The target is a thioredoxin-like fold domain-containing protein from Archaea, possibly a single domain of it: MAKLEVFTAEPPCPGCLKLLELADKIKEEYGDRIEVVKHIGPCEEFTKCGITVVPAVVIDEKIKLMGVCPSEKTLKTALWEAGA

The starting design is a 79-residue minibinder: MRVIFLHNPNIKLILEGKRVIVEDEDTGKTISAEILSSLSFYELERIASKAFIEFMKLKGEFASFEEFSSFIISKVLNN

The two are predicted to dock like this:
């Protein structure tokens, strides 16, 4: 099981909304292979994970993606590289 | 850890160790540089993050691979 952490602003910008929707779609497809955790708004986890730009994704503390919402292909490739 | 800044769904800035890579998945274009200075990965990430944020404010998602890569590599190498 890989942990997919999603980080957004509060309130979420359009790119952040796209990421939240993508995370839900990926959870539906992957089921128990992944755990999705959503961090909406600044919190301690932002600092712990070194989040400097939102929307952002962290997978098992191995891969960090920041900037715009990744494509589905990019996110799935990152999950595969992390062992999901 | 790999740190990836996404300029758009296709153009990525990738940091891994002392390697800085910019790639475009649609065209297969890539450019890489290896940082020869004594910068830690933390320092490299901070420099790259600042450059990325600056570039996104100036150009947004519509800049070319060449514009993004030139800007990023220049900022990283001239720290």
């Amino acid at each position: 099981m890989a942990k997919l952490e999603v980080f957004t602003a509060e309130p979420p910008c359009p790119g952040c909304l796209k990421l939240l929707e993508l995370a839900d779609k990926i959870k539906e497809e992957y089921g128990d292979r992944i755990e999705v955790v959503k961090h909406i708004g600044p919190c301690e986890e932002f600092t712990k994970c070194g989040i400097t730009v939102v929307p952002a994704v962290v997978i098992d503390e191995k891969i960090k993606l920041m900037g715009v919402c990744p494509s589905e292909k990019t996110l799935k490739t990152a999950l595969w590289e992390a062992g999901a | 850890m790999r740190v990836i800044f996404l300029h758009n769904p296709n153009i990525k800035l990738i940091l891994e160790g002392k390697r800085v890579i910019v790639e475009d998945e649609d065209t297969g274009k890539t450019i890489s540089a290896e940082i020869l200075s004594s910068l830690s990965f933390y320092e490299l990430e901070r420099i790259a993050s600042k450059a990325f944020i600056e570039f996104m404010k100036l150009k947004g998602e519509f800049a070319s691979f060449e514009e993004f890569s030139s800007f990023i590599i220049s900022k990283v190498l001239n720290n």

The site centres on a target strand running from Lys62 to Met66 and the loop that follows it, Gly67 to Ser71. Target Thr52 and Val53 lie in a neighbouring loop, while Thr74 and Glu81 are helical. The binder's first strand pairs with the target strand through backbone hydrogen bonds from Arg2, Ile4 and Leu6, and its first helix brings Glu45, Ser49, Phe52 and Ile53 to the interface. Every structure and binding outcome described here comes from computation rather than experiment. Each mutant is built on and compared with the baseline, the best design up to that point, and all swaps are in the binder.

R2Q makes predicted affinity far lower, and the mutant cannot be placed on the target with confidence. In the baseline, Arg2 of the binder's first strand forms backbone hydrogen bonds with target Lys62 and Lys64 and a salt bridge with target Glu81. Glutamine offers the same backbone but no charge, so losing the salt bridge is the likely cause. Arg2 stays.

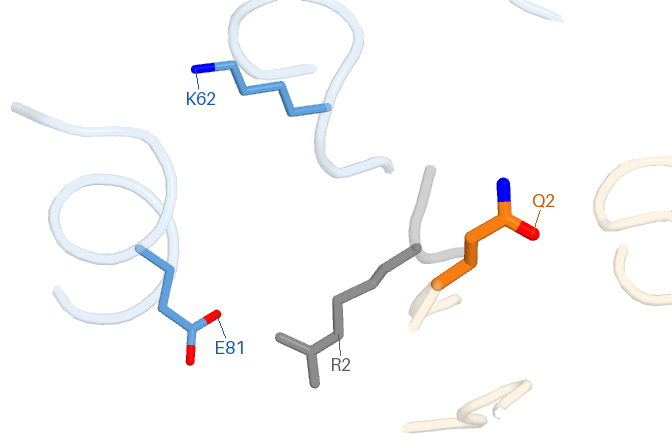
R2Q laid onto the earlier design's pose, with the old side chain in gray, the new one in orange, and target Lys62 and Glu81 in blue. Here and below, any dashes link polar atoms that lie close in one sampled model; the text goes by what most predictions agree on, which may be fewer bonds.

With L6F, the design is much less likely to bind, by the model. Binder Leu6, further along the first strand, rests against target Leu65, Val68 and Pro70 while its backbone bonds to Met66 and Val68. No reliable complex emerges for the mutant. Phenylalanine is also hydrophobic, but its rigid ring may be too large or the wrong shape for this space, and the swap is dropped.

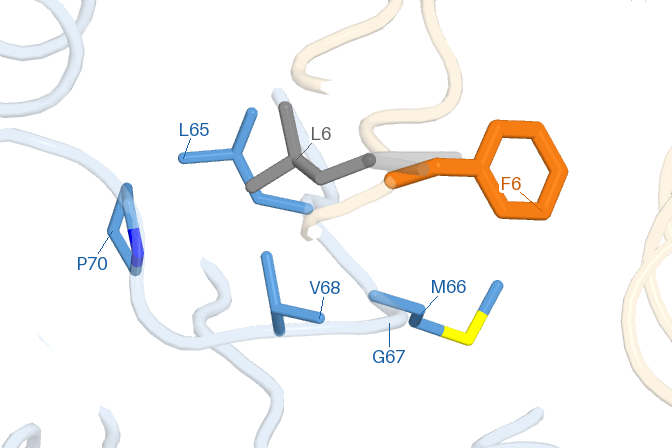
L6F laid onto the earlier design's pose, beside target Leu65, Met66, Gly67, Val68 and Pro70.

The predicted effect of L6E is strongly negative. The binding mode becomes uncertain, so the new contacts are unknown. Glutamate would put a charge where leucine meets nonpolar target side chains, and stripping water from a carboxylate with no partner to compensate is probably costly. The baseline is unchanged.

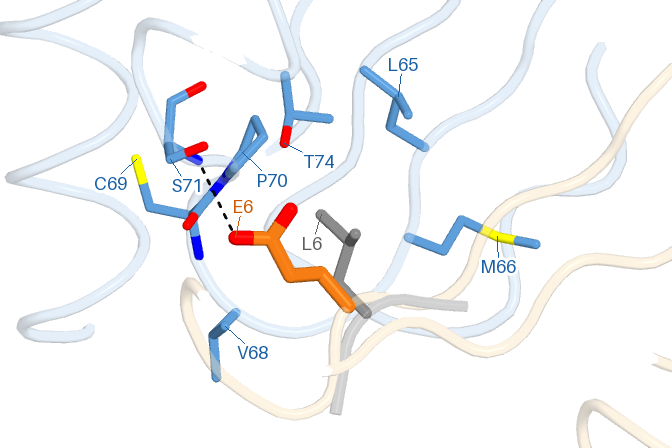
L6E with target Leu65, Met66, Val68, Cys69, Pro70, Ser71 and Thr74.

L6W+E61Y has far lower predicted affinity and is set aside. In the baseline, binder Leu6 and the loop residue Glu61 both lie against target Val68; with aromatic rings at both positions, the model finds no trustworthy arrangement. Crowding by tryptophan would agree with the phenylalanine result, although the two swaps cannot be judged separately.

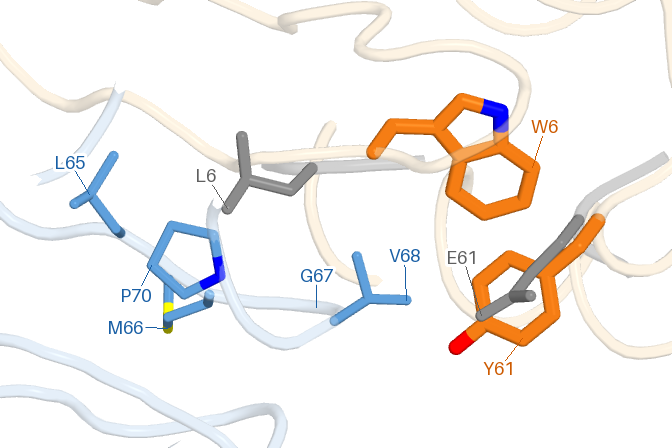
L6W+E61Y laid onto the earlier design's pose, near target Leu65, Met66, Gly67, Val68 and Pro70.

N8S has higher predicted affinity and becomes the baseline. Position 8 belongs to the binder's first strand and sits at the rim of the site, where asparagine and serine alike only graze target Val68. Serine is smaller and still polar, but the contacts do not explain the gain.

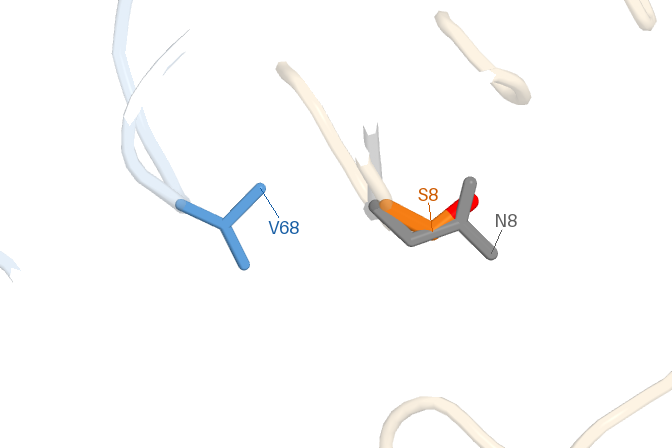
N8S next to target Val68.

K57R leaves predicted affinity about the same. Neither lysine nor arginine at this position in the binder's first helix keeps up any contact with the target, and the positive charge is preserved. A neutral result suits so conservative a swap, and the baseline retains Lys57.

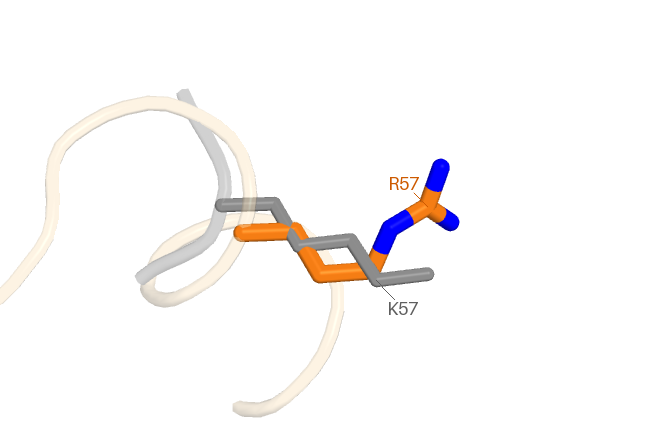
K57R, with no target residue close enough to be drawn.

For E45A, the predicted effect is large and negative. Glu45 reaches from the binder's first helix to form a salt bridge with target Lys64, a residue that the binder's first strand also engages. Alanine has neither the reach nor the charge to do this, and the mutant has no dependable placement on the target. The salt bridge plausibly helps hold the helix beside the paired strands, and Glu45 is kept.

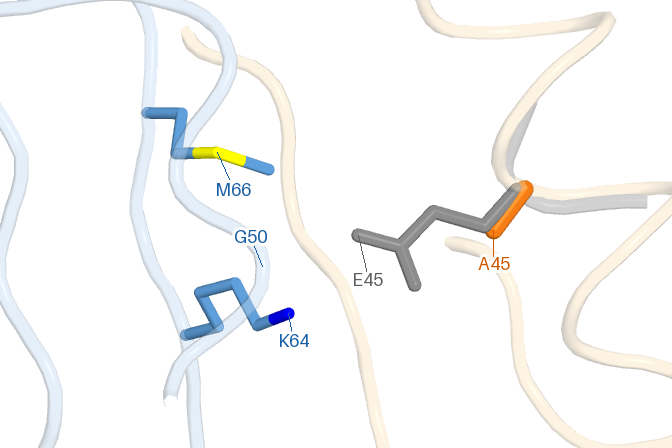
E45A with target Gly50, Lys64 and Met66.

Y42K+N79Q is more likely to bind, by the model, and both swaps are carried forward. Position 42 is in the binder's first helix and position 79 is its C-terminal residue. Neither has a lasting contact with the target before or after, so the interface offers no direct explanation, and neither swap can take the credit alone.

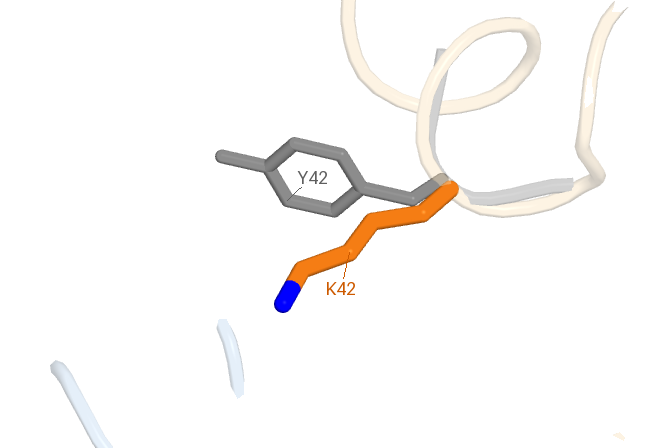
Y42K, with no target residue near enough to appear.

S8N, which restores the starting residue, lowers predicted affinity. Either side chain makes only glancing contact with target Val68. Elsewhere, binder Lys12 comes to rest against target Thr74, and binder Glu25 gains a salt bridge with target Lys73. These additions do not account for the decline, and they show that extra contacts need not mean a better prediction. The baseline keeps Ser8.

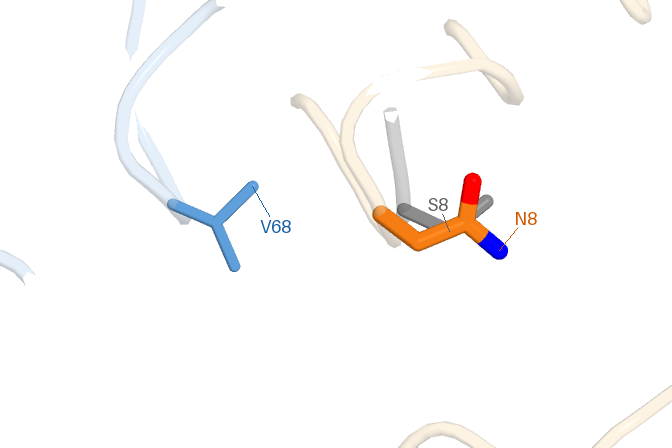
S8N beside target Val68.

E45I+Q79N is far less likely to bind, by the model, and is not adopted. Binder Ile45 loses the salt bridge to target Lys64 and makes no persistent contact in its place, while the terminal residue stays out of the interface in either form. The earlier alanine mutant points to the missing carboxylate as the probable cause, though Q79N may contribute.

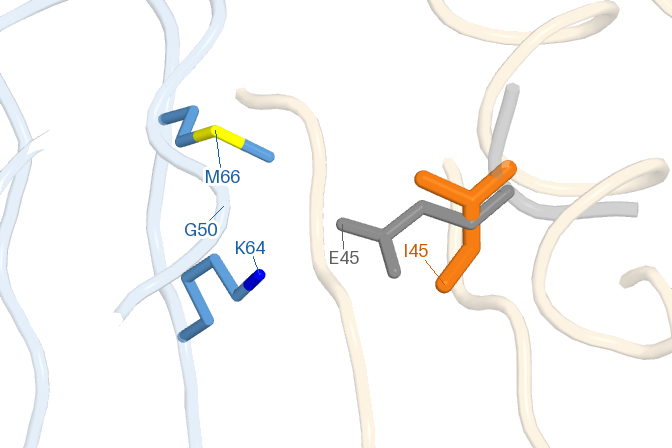
E45I with target Gly50, Lys64 and Met66.

The predicted effect of H7L+I73L is positive, and the pair joins the baseline. In the binder's first strand, Leu7 only brushes target Val68, as histidine does; position 73, in the second helix, has no regular target contact with either residue. Binder Lys12, in the second strand, gains a hydrogen bond to target Thr74, while binder Leu6 stops packing against target Val68. A small adjustment in how the binder sits may be involved, but it cannot be assigned to either swap.

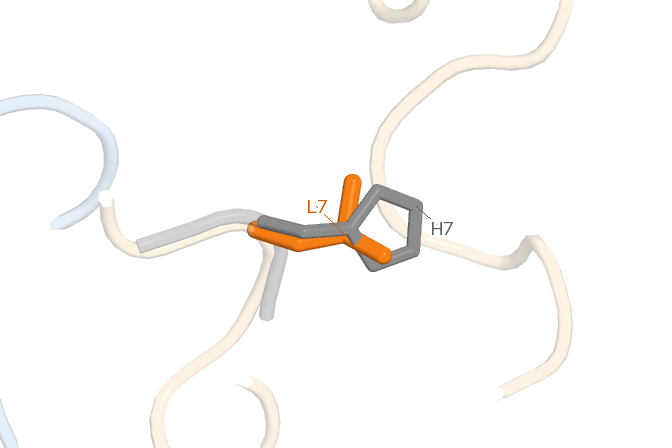
H7L, with no target residue within drawing range.

With V3E+E45Q, predicted affinity is much lower. Glu3 in the binder's first strand keeps valine's packing against target Lys64 and adds a salt bridge to it. Binder Gln45 gives up its own bridge to that lysine and only skims target Thr52, Val53 and Met66. A charge pair from the strand apparently does not substitute for one from the helix, although replacing valine, a good strand former, may carry its own cost. Neither swap is retained.

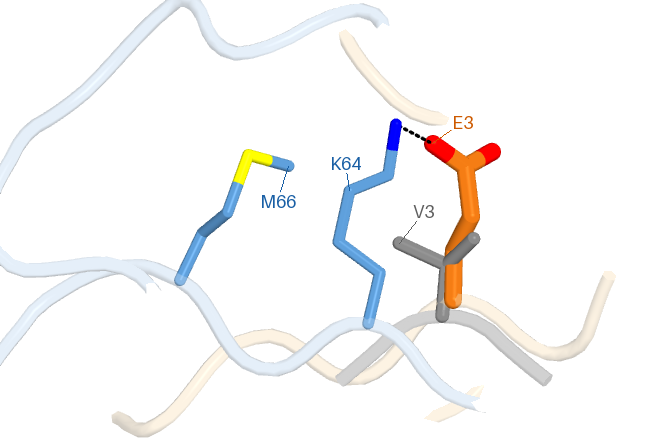
V3E with target Lys64 and Met66.

S8N, now made on the baseline containing Leu7 and Leu73, raises predicted affinity and is carried forward. Binder residue 8 again has only marginal contact with target Val68 before and after, which leaves the result unexplained. The same swap has a negative predicted effect without H7L+I73L, so the preference here seems to depend on the surrounding sequence, perhaps on the adjacent residue 7.

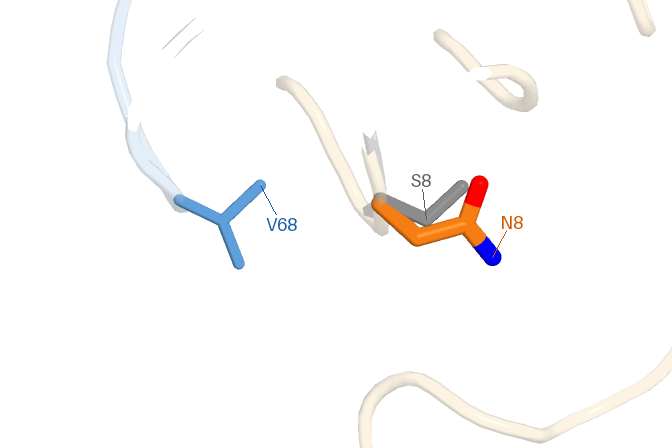
S8N alongside target Val68.

F52K makes the design far less likely to bind, by the model. Phe52, in the binder's first helix, covers target Val53 and Gly67, and the mutant yields no convincing complex. A flat ring suits the exposed backbone of a glycine and the nonpolar surface of a valine. A flexible, charged lysine probably cannot provide the same fit, and Phe52 remains.

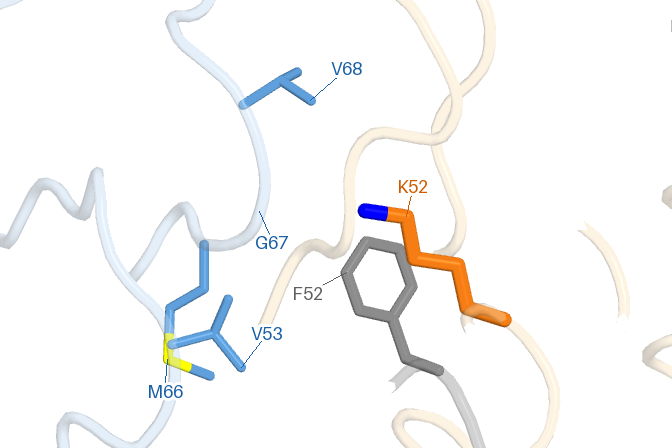
F52K with target Val53, Met66, Gly67 and Val68.

L6K has a strongly negative predicted effect and is discarded. In this baseline, binder Leu6 nestles against target Leu65 and Pro70 and retains its backbone bonds to Met66 and Val68. With lysine, the binder's position is uncertain. Since glutamate also fares badly, this nonpolar patch appears to disfavor charge of either sign.

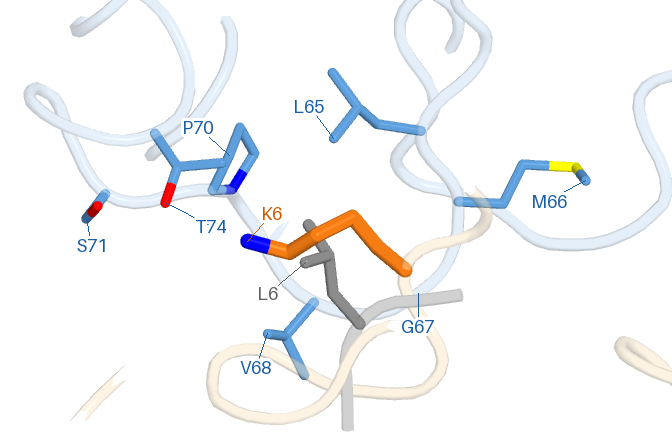
L6K laid onto the earlier design's pose, among target Leu65, Met66, Gly67, Val68, Pro70, Ser71 and Thr74.

For L6P, predicted affinity is far lower, and no credible bound structure results. Proline lacks the amide hydrogen that a strand residue donates when pairing, and its ring restricts the backbone. It would be expected to disturb the hydrogen bonding to target Met66 and Val68 as well as remove leucine's packing. The baseline stands.

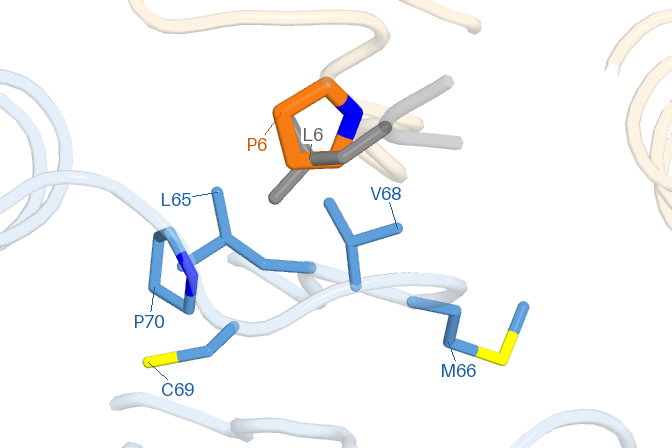
L6P with target Leu65, Met66, Val68, Cys69 and Pro70.

By the model, L6G is much less likely to bind. Binder Gly6 still forms the backbone hydrogen bonds to target Met66 and Val68, but the packing against Leu65 and Pro70 is gone. Strand pairing alone therefore seems insufficient, and glycine's flexibility may add to the penalty. Taken together, the swaps at this position suggest a need for a medium-sized aliphatic side chain, and Leu6 stays.

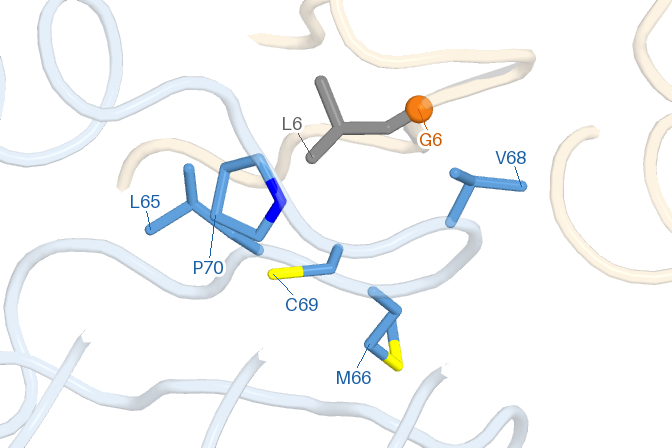
L6G near target Leu65, Met66, Val68, Cys69 and Pro70.

E45A, repeated on the current baseline, has a negative predicted effect, though a smaller one than before. The salt bridge to target Lys64 disappears, and binder Ala45 finds no consistent partner. This version of the binder may tolerate the loss better, but glutamate is still preferred and is retained.

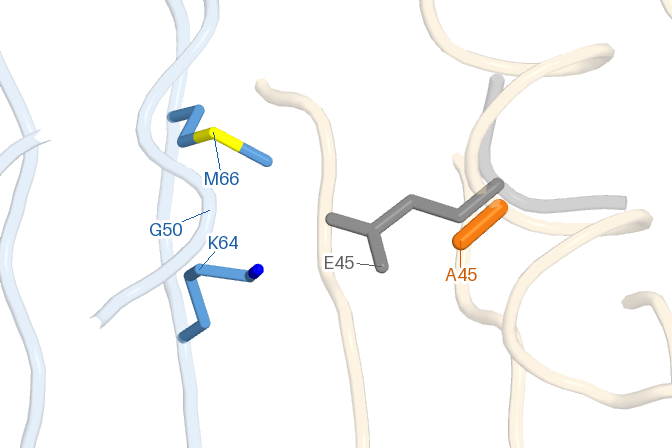
E45A beside target Gly50, Lys64 and Met66.

I4F brings essentially no change in predicted affinity. Phe4 in the binder's first strand preserves the backbone bonds to target Lys64 and Met66 and the contact with Leu65, and it also reaches target Ile63. There appears to be room for a ring here, unlike at position 6, but the wider contact gives no clear advantage and Ile4 is kept.

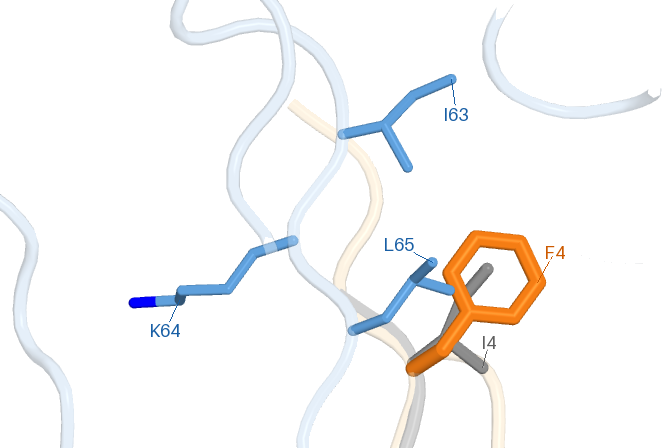
I4F with target Ile63, Lys64 and Leu65.

The best design overall carries H7L+Y42K+I73L+N79Q, with position 8 back at its original asparagine, and its sequence is: MRVIFLLNPNIKLILEGKRVIVEDEDTGKTISAEILSSLSFKELERIASKAFIEFMKLKGEFASFEEFSSFILSKVLNQ

Its predicted affinity is far higher than that of the starting design, and its interface is modelled with confidence. None of the four changed residues makes a substantial target contact, so their benefit may be indirect. They arrive in pairs, which leaves their individual contributions unresolved.

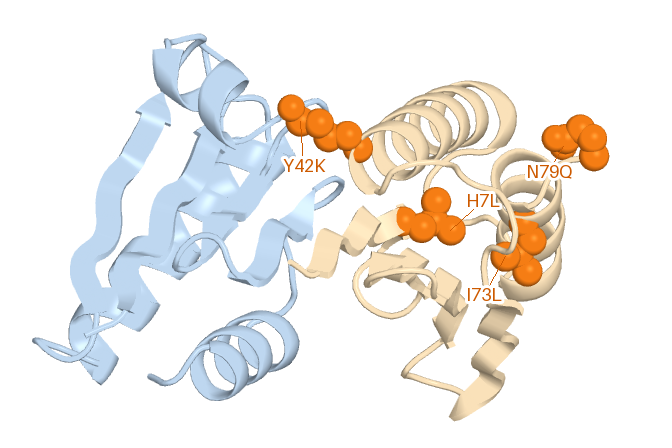
The whole final complex, with the target in pale blue, the binder in pale orange, and the side chains that differ from the start as orange spheres.

Against this target, the predictions favor a binder strand that pairs with the stretch from target Lys62 to Val68 through the backbone of binder positions 2, 4 and 6. Position 2 favors a positive side chain, arginine, that reaches target Glu81. Position 4 accepts either isoleucine or phenylalanine against target Leu65, whereas position 6 favors leucine against target Leu65 and Pro70 over every alternative tried. From the binder's helix, the preferred residues are glutamate at 45, paired with target Lys64, and phenylalanine at 52, over target Val53 and Gly67. Binder Met1, Val3, Phe5 and Ile53 add packing, and binder Lys12 and Ser49 hydrogen-bond to target Thr74 and Thr52 respectively, although none of these is varied alone.

The predictions disfavor removing the charge at binder position 2 or 45, placing lysine at 52, or putting an aromatic residue, a charged residue, proline or glycine at 6. They favor keeping those central contacts intact and varying positions at or beyond the rim, where, as position 8 shows, a swap has to be judged in the sequence that carries it.